# Changing a nanobody at the helical face of HypA

The binder covers a mostly helical surface of HypA, a hydrogenase maturation factor from the Terrabacteria group. Exposed phenylalanine, valine and leucine side chains form a hydrophobic patch there, bordered by polar and charged residues.

Target sequence: MHELSVASDLLELVQAELKGQEVQVESIHLKLGVLAGVVKEALEFSFEVVTQRTELAGAKLLIEDVPLGIYCLNCKAEKVLEGVQSLRCPECGQLSGDIRQGKELELVTLAVRDLERQEVYG

Starting nanobody: QVQLVESGGGLVQAGDSLRLSCAASGLTSSIKSMGWFRQAPGREREFVASINKGGTSTYGTDSVKGRFAISRDNAKNTMYLQMNSLKPEDTAVYYCAAIARDRSGLPDSYWGQGTQVTVSS

Predicted complex (target, then binder):
Amino acid sequence: MHELSVASDLLELVQAELKGQEVQVESIHLKLGVLAGVVKEALEFSFEVVTQRTELAGAKLLIEDVPLGIYCLNCKAEKVLEGVQSLRCPECGQLSGDIRQGKELELVTLAVRDLERQEVYG
Amino acid sequence: QVQLVESGGGLVQAGDSLRLSCAASGLTSSIKSMGWFRQAPGREREFVASINKGGTSTYGTDSVKGRFAISRDNAKNTMYLQMNSLKPEDTAVYYCAAIARDRSGLPDSYWGQGTQVTVSS
Repeated sequence: MHELSVASDLLELVQAELKGQEVQVESIHLKLGVLAGVVKEALEFSFEVVTQRTELAGAKLLIEDVPLGIYCLNCKAEKVLEGVQSLRCPECGQLSGDIRQGKELELVTLAVRDLERQEVYG
Repeated sequence: QVQLVESGGGLVQAGDSLRLSCAASGLTSSIKSMGWFRQAPGREREFVASINKGGTSTYGTDSVKGRFAISRDNAKNTMYLQMNSLKPEDTAVYYCAAIARDRSGLPDSYWGQGTQVTVSS
């Protein structure tokens, strides 16, 4: 996956979400899973580069790392793993192929500020 | 306020090495991070590597990691990309980019004009 393309796609996604709104984007909250295939710092650099000539210039990209998580059928519960070397439940040791998190590349929220028109009362 | 000029590209054979340079001029003290992108014909421009003010580097793909080394000479305001074990798929125009802050502290970015790297098999 190419971080510059991901950054451009994110820019387009935010622009589409805010089409027709008179707001300034202050920050963008993105979930990035450990298995997403995207290097966090490369994405941050690429995002800053692609946004400078757009209405998103100055917006902060806030990346939340999402660890690997599986569903354990034996425990009937989701389990968060500390690495990616094993798909074993940390409580019971059962292998699971049911990955429930860790692949995210997901826009979660936008923090925006309304663009206020100056009104002259007189 | 910052100008970037790439150099060092050329035509080489697979397995050769090249070192690219990106010389920065103007308000160079405002530069926070610098990086390399590349664009092959008919493809989108892609991230190659970046380096921050403290010298910490980041690489895009595993095929670049281990073959390319980014470095920075702050005294010369120049960033380098050492490219070893070049492959035909590395053929592209290589662009230097910089992220800086203006006098008000707002982010600003700059691109160089690009330098052609062609790797024949």

Numbering runs sequentially along each chain, not by an antibody scheme. All structures and binding changes here come from computation, with nothing measured at the bench.

At the start, the binder's S33, F37, F47, S50, A97 and I99 surround target F45. Binder W111 rests on target V49, and binder K32 forms a salt bridge with target E48. Each round alters the baseline, the best design so far.

## Round 1: D108N and S109R

Q: In the binder's CDR3 loop, D108 makes a backbone hydrogen bond to target Q52, and S109 lies against the same residue. What follows from a neutral amide and a long, positive side chain here?

A: Predicted binding is weaker, and the variant has no reliable placement on the target. Arginine may crowd the helix, but the two effects cannot be separated.

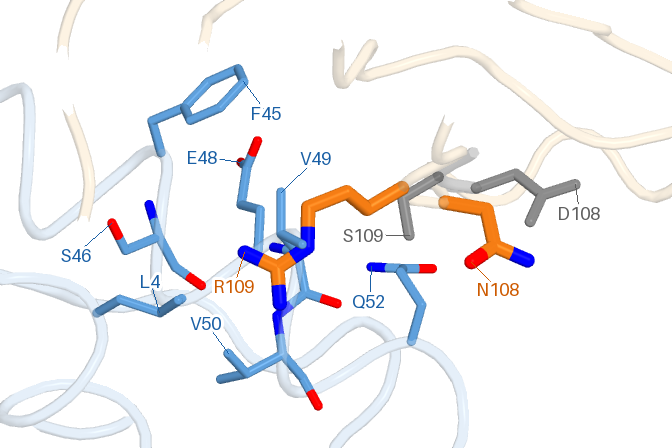
S109R and D108N laid onto the earlier pose near target V49 and Q52, with old side chains gray, new ones orange and target residues blue. In every panel, a dashed line is a polar contact in that particular model; the text counts only contacts that most of the models share.

## Round 2: A100V

Q: Binder A100, in CDR3, has no consistent contact with the target. Does a branched side chain matter there?

A: Computed binding goes down, and the docking becomes uncertain. No direct contact explains this, though valine might alter the shape of the loop.

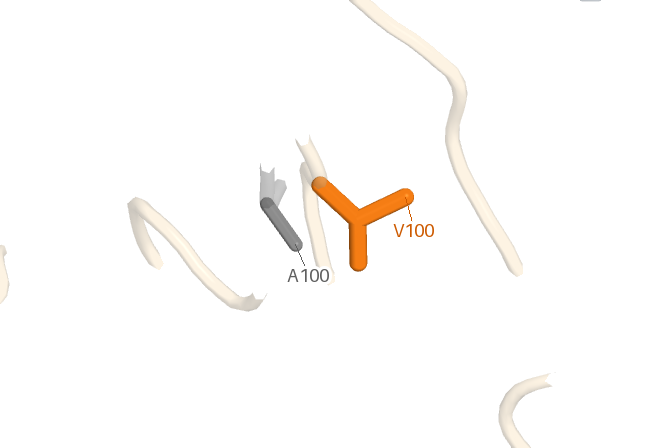
A100V, with no target residue close enough to draw.

## Round 3: I99S

Q: Binder I99, also in CDR3, nestles against target F45, E48 and V49. How does a small, polar serine fare?

A: It weakens predicted binding and leaves no dependable pose. Serine probably cannot cover the nonpolar surface that isoleucine buries.

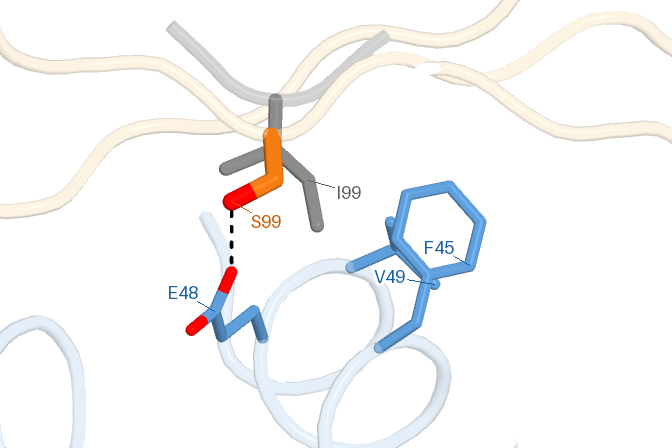
I99S beside target F45, E48 and V49.

## Round 4: S57P

Q: Binder S57 sits in CDR2, out of regular contact with the target. What does proline do?

A: Predicted binding is stronger, and S57P joins the baseline. Proline makes no lasting contact either. Elsewhere, binder D108 now leans on target R53, while binder A97 eases away from target F45 and binder P107 leaves target G58. Proline restricts the backbone, so it may act indirectly by settling CDR2.

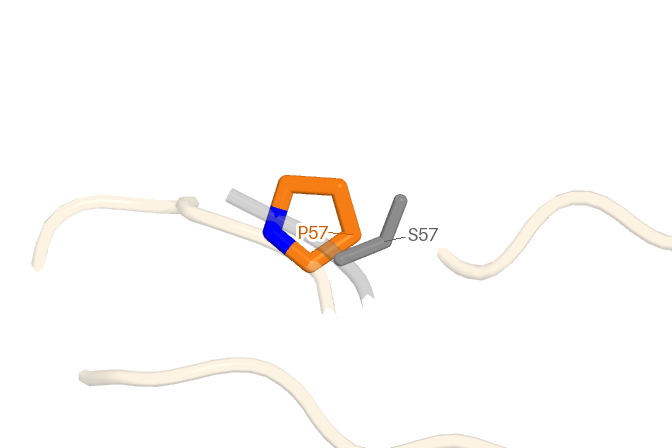
S57P, with no target residue within drawing range.

## Round 5: M34R

Q: Binder M34, in CDR1, only grazes target F45. What happens when it becomes a charged arginine?

A: Computed binding is essentially unchanged, and the baseline keeps methionine. Arginine grazes F45 too, which suggests that this side chain has little role at the interface.

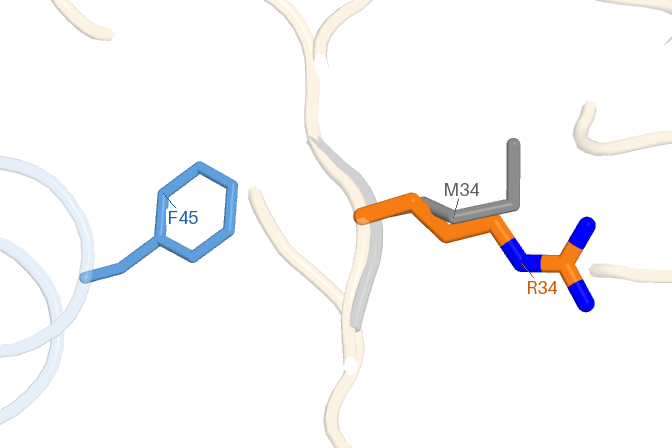
M34R near target F45.

## Round 6: Y59L, D108Y and S109M

Q: Binder Y59, in CDR2, brushes target V39. Binder D108 now has a salt bridge to target R53 as well as its backbone bond to Q52. Binder S109 lies against target V49 and Q52 and hydrogen-bonds to the V49 backbone. How do three largely hydrophobic replacements fare?

A: Predicted binding is much weaker, with no trustworthy pose. Tyrosine cannot make the salt bridge and methionine lacks serine's hydroxyl, but no single change can be blamed.

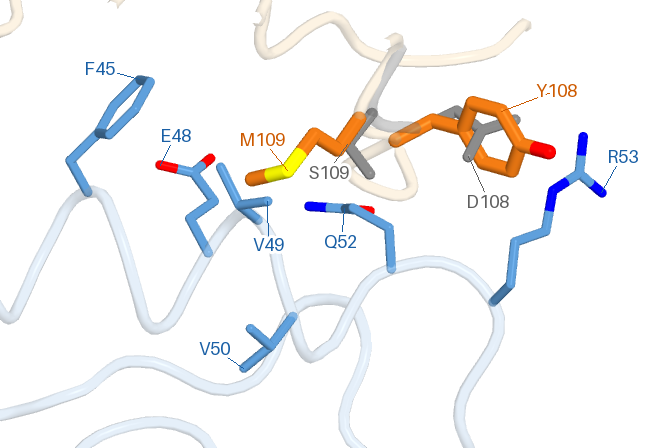
S109M and D108Y laid onto the earlier pose near target V49, Q52 and R53.

## Round 7: G35E and Y59E

Q: Binder G35, in CDR1, lies at the fringe of target F45, and binder Y59 at the fringe of target V39. What is the effect of glutamate at both positions?

A: Computed binding drops sharply, and the complex cannot be modelled with confidence. Charges beside hydrophobic residues may be costly, and there may be little room where glycine sits. Either change could be responsible.

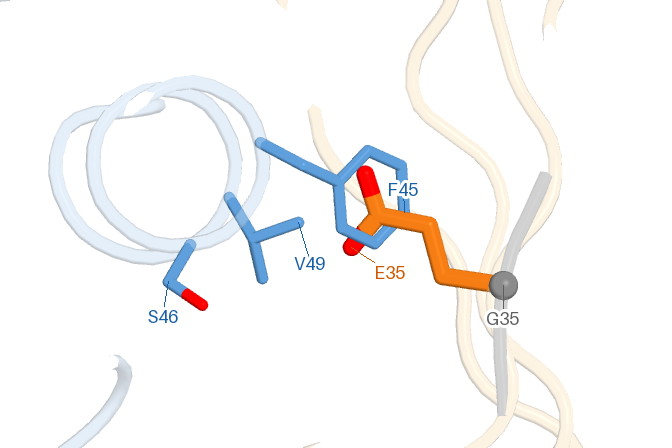
G35E laid onto the earlier pose beside target F45, S46 and V49.

## Round 8: D108V

Q: Binder D108 pairs with target R53 and bonds through the backbone to target Q52. What does an uncharged valine do?

A: Predicted binding stays about level, so aspartate remains. Valine keeps the Q52 bond but gives up R53. Binder P107 regains target G58, while binder S109 loses its bond to target V49. The salt bridge appears dispensable in this baseline.

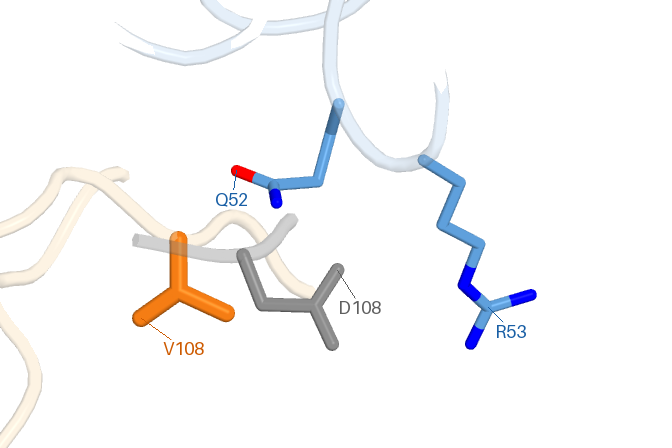
D108V beside target Q52 and R53.

## Round 9: Y59W and D108Q

Q: Binder Y59 skims target V39, and binder D108 engages target Q52 and R53. How do a larger ring and a longer, neutral side chain work together?

A: The pair makes predicted binding far weaker, and no credible pose emerges. Since valine is tolerated at 108, lost charge alone is an unlikely cause. Glutamine's length or tryptophan's bulk may be the problem.

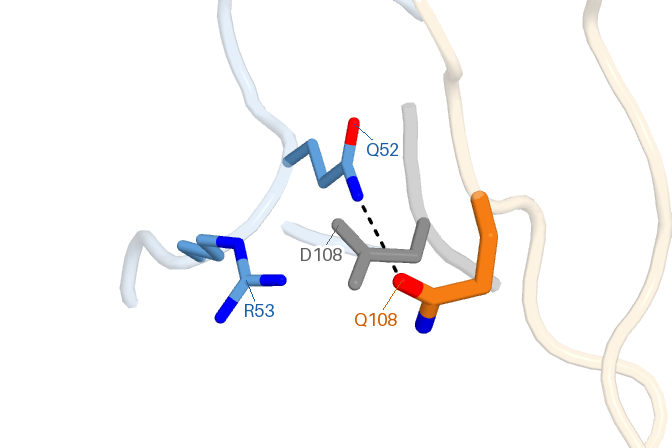
D108Q beside target Q52 and R53.

## Round 10: K53S, I99L and P107T

Q: Binder K53, in CDR2, has no regular target contact. Binder I99 sits against target F45, E48 and V49, and binder P107 just reaches target Q52. What comes of changing all three?

A: Computed binding goes up greatly, and all three enter the baseline. Binder S53 stays clear of the target, L99 keeps isoleucine's partners, and T107 lightly meets target E48 and Q52. Leucine may fit the patch more closely, or losing proline may relax CDR3, but such similar contacts do not reveal the cause.

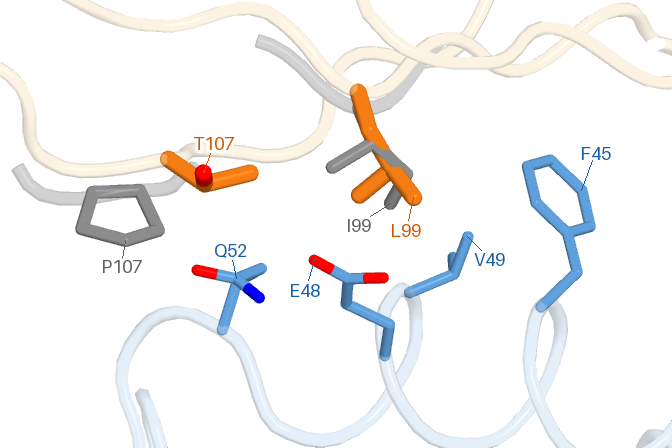
I99L and P107T beside target F45, E48, V49 and Q52.

## Round 11: L99Y

Q: Binder L99 now fills the space by target F45, E48 and V49. How does an aromatic ring do there?

A: Predicted binding is far weaker, and the binder's placement becomes unreliable. Tyrosine is probably too large or too polar at its tip. Taken with the serine result, this points to a site suited to a medium-sized aliphatic side chain.

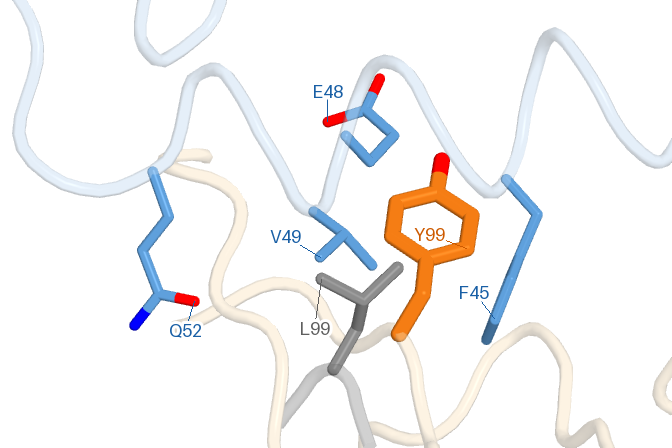
L99Y beside target F45, E48, V49 and Q52.

## Round 12: A97Y and L99Y

Q: Binder A97, in CDR3, makes glancing contact with target F45, near where binder L99 sits. What if both become tyrosine?

A: Computed binding again falls steeply, without a dependable pose. L99Y does this alone, so the round shows only that A97Y does not rescue it.

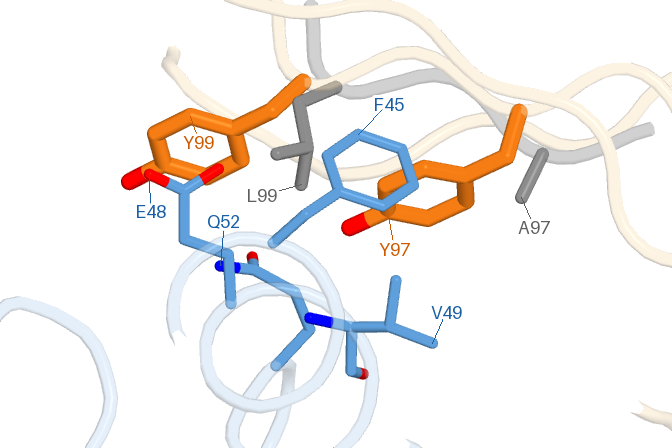
L99Y and A97Y near target F45, E48, V49 and Q52.

## Round 13: A97V and S109D

Q: Binder A97 is at the edge of target F45. Binder S109 touches target V49 and Q52 and bonds to the V49 backbone. What do valine and aspartate bring?

A: They bring much weaker predicted binding and no clear docking. Aspartate cannot donate a hydrogen bond to a backbone carbonyl as serine can, and valine may crowd F45. Neither explanation is tested separately.

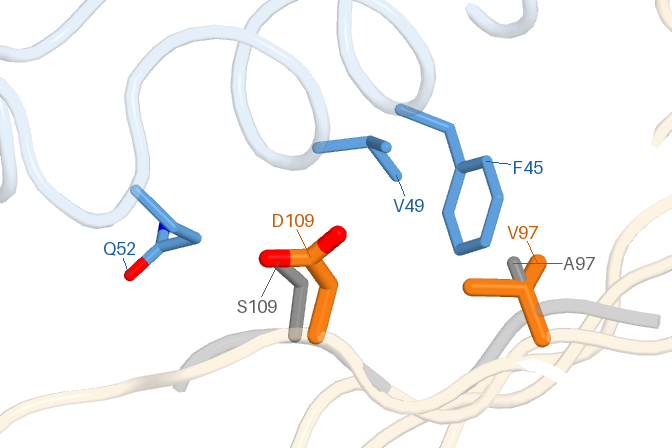
S109D and A97V near target F45, V49 and Q52.

## Round 14: D108F

Q: In this baseline, binder D108 meets the target through its salt bridge with R53. How does phenylalanine compare?

A: Computed binding goes down a long way. The ring only skims target Q52. The salt bridge from binder K32 to target E48 disappears, and binder L99 and S109 lose their contact and hydrogen bond, respectively, with target V49. Given the earlier tolerance of valine, a bulky ring displacing CDR3 seems a likelier cause than lost charge alone.

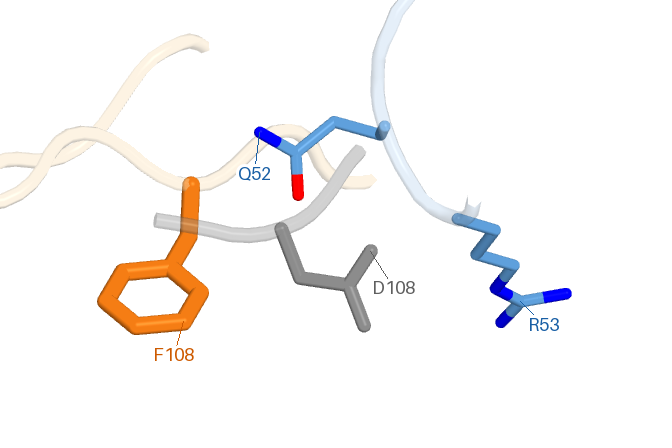
D108F beside target Q52 and R53.

## Round 15: A100V and S104Y

Q: Neither A100 nor S104 in the binder's CDR3 keeps contact with the target. What happens when both are enlarged?

A: Predicted binding is stronger, and both changes are carried forward. Neither new side chain holds a target contact, but binder S109 gains a backbone hydrogen bond to target R53, perhaps through a shift in the loop. A100V alone lowers computed binding in round 2, but the baseline has since changed, so S104Y cannot simply take the credit.

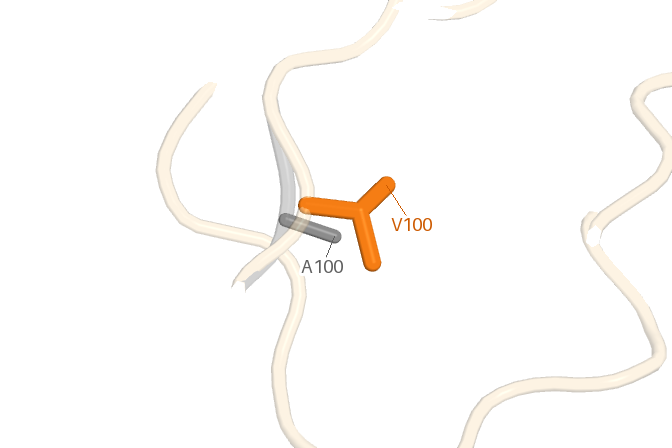
A100V, with no target residue near enough to show.

## Round 16: S33V, D108H and Y110W

Q: Binder S33, in CDR1, lies against target F45. In CDR3, D108 pairs with target R53, which binder Y110 touches lightly. What follows from three larger side chains?

A: Computed binding drops heavily, leaving no reliable pose. Crowding at F45 or R53 is plausible, and a ring at 108 echoes round 14, but the individual effects are unknown.

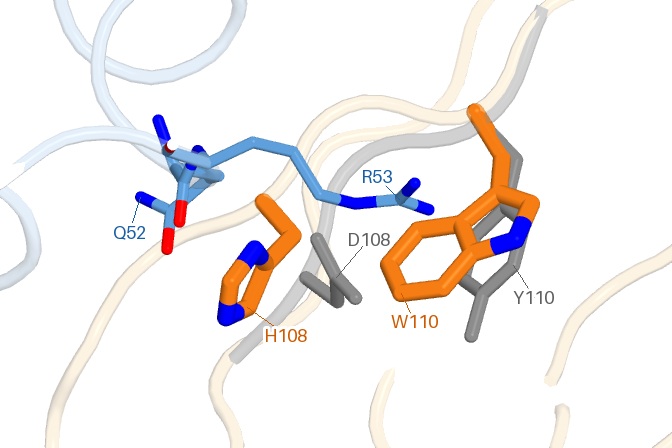
D108H and Y110W laid onto the earlier pose near target Q52 and R53.

## Round 17: Y110D

Q: Binder Y110 has only marginal contact with the positively charged target R53. What does a negative charge do there?

A: Predicted binding is much weaker. Aspartate still only grazes R53 and forms no salt bridge. Binder S109 loses its hold on target V49 and binder T61 leaves target M1, although binder F37 gains target S46. Tyrosine may be supporting the base of CDR3 and thereby positioning S109.

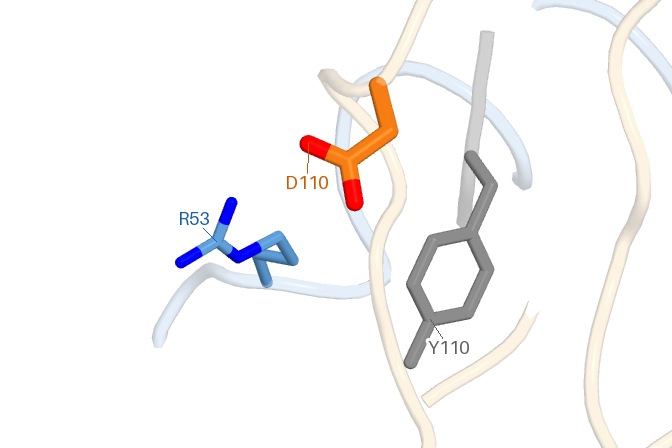
Y110D near target R53, with the old binder laid onto the new pose.

## The resulting design

The best design is the one from round 15, carrying K53S, S57P, I99L, A100V, S104Y and P107T. Its predicted binding is far stronger than the starting nanobody's, and its modelled interface is moderately confident.

Final sequence: QVQLVESGGGLVQAGDSLRLSCAASGLTSSIKSMGWFRQAPGREREFVASINSGGTPTYGTDSVKGRFAISRDNAKNTMYLQMNSLKPEDTAVYYCAALVRDRYGLTDSYWGQGTQVTVSS

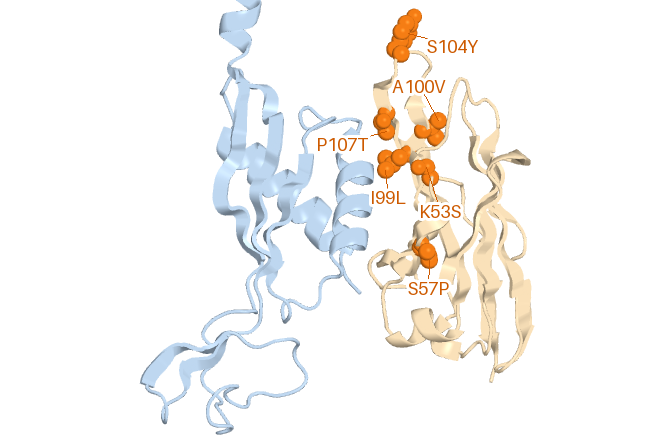
The final complex, with the target pale blue, the binder pale orange and side chains that differ from the start as orange spheres.

## What this target wants from a binder

The predictions favor a close fit around target F45 and V49. Binder position 99 suits a medium-sized aliphatic side chain, leucine or isoleucine, rather than serine or tyrosine. Binder S33, F37, F47 and S50 enclose F45, W111 covers V49, and K32 pairs with target E48, though none of these is tested alone.

Near target Q52 and R53, the predictions favor a compact residue at binder position 108: aspartate or, in an earlier baseline, valine. They also favor keeping the small hydrogen-bonding S109 and the aromatic Y110. Phenylalanine at 108 and aspartate at 110 are best avoided. Replacements at binder 35, 59, 97 and 109 lower computed binding only as parts of combinations, so the case against each is less certain.

Away from the target, the predictions favor proline at binder position 57, a reminder that a loop residue can matter without making a contact of its own.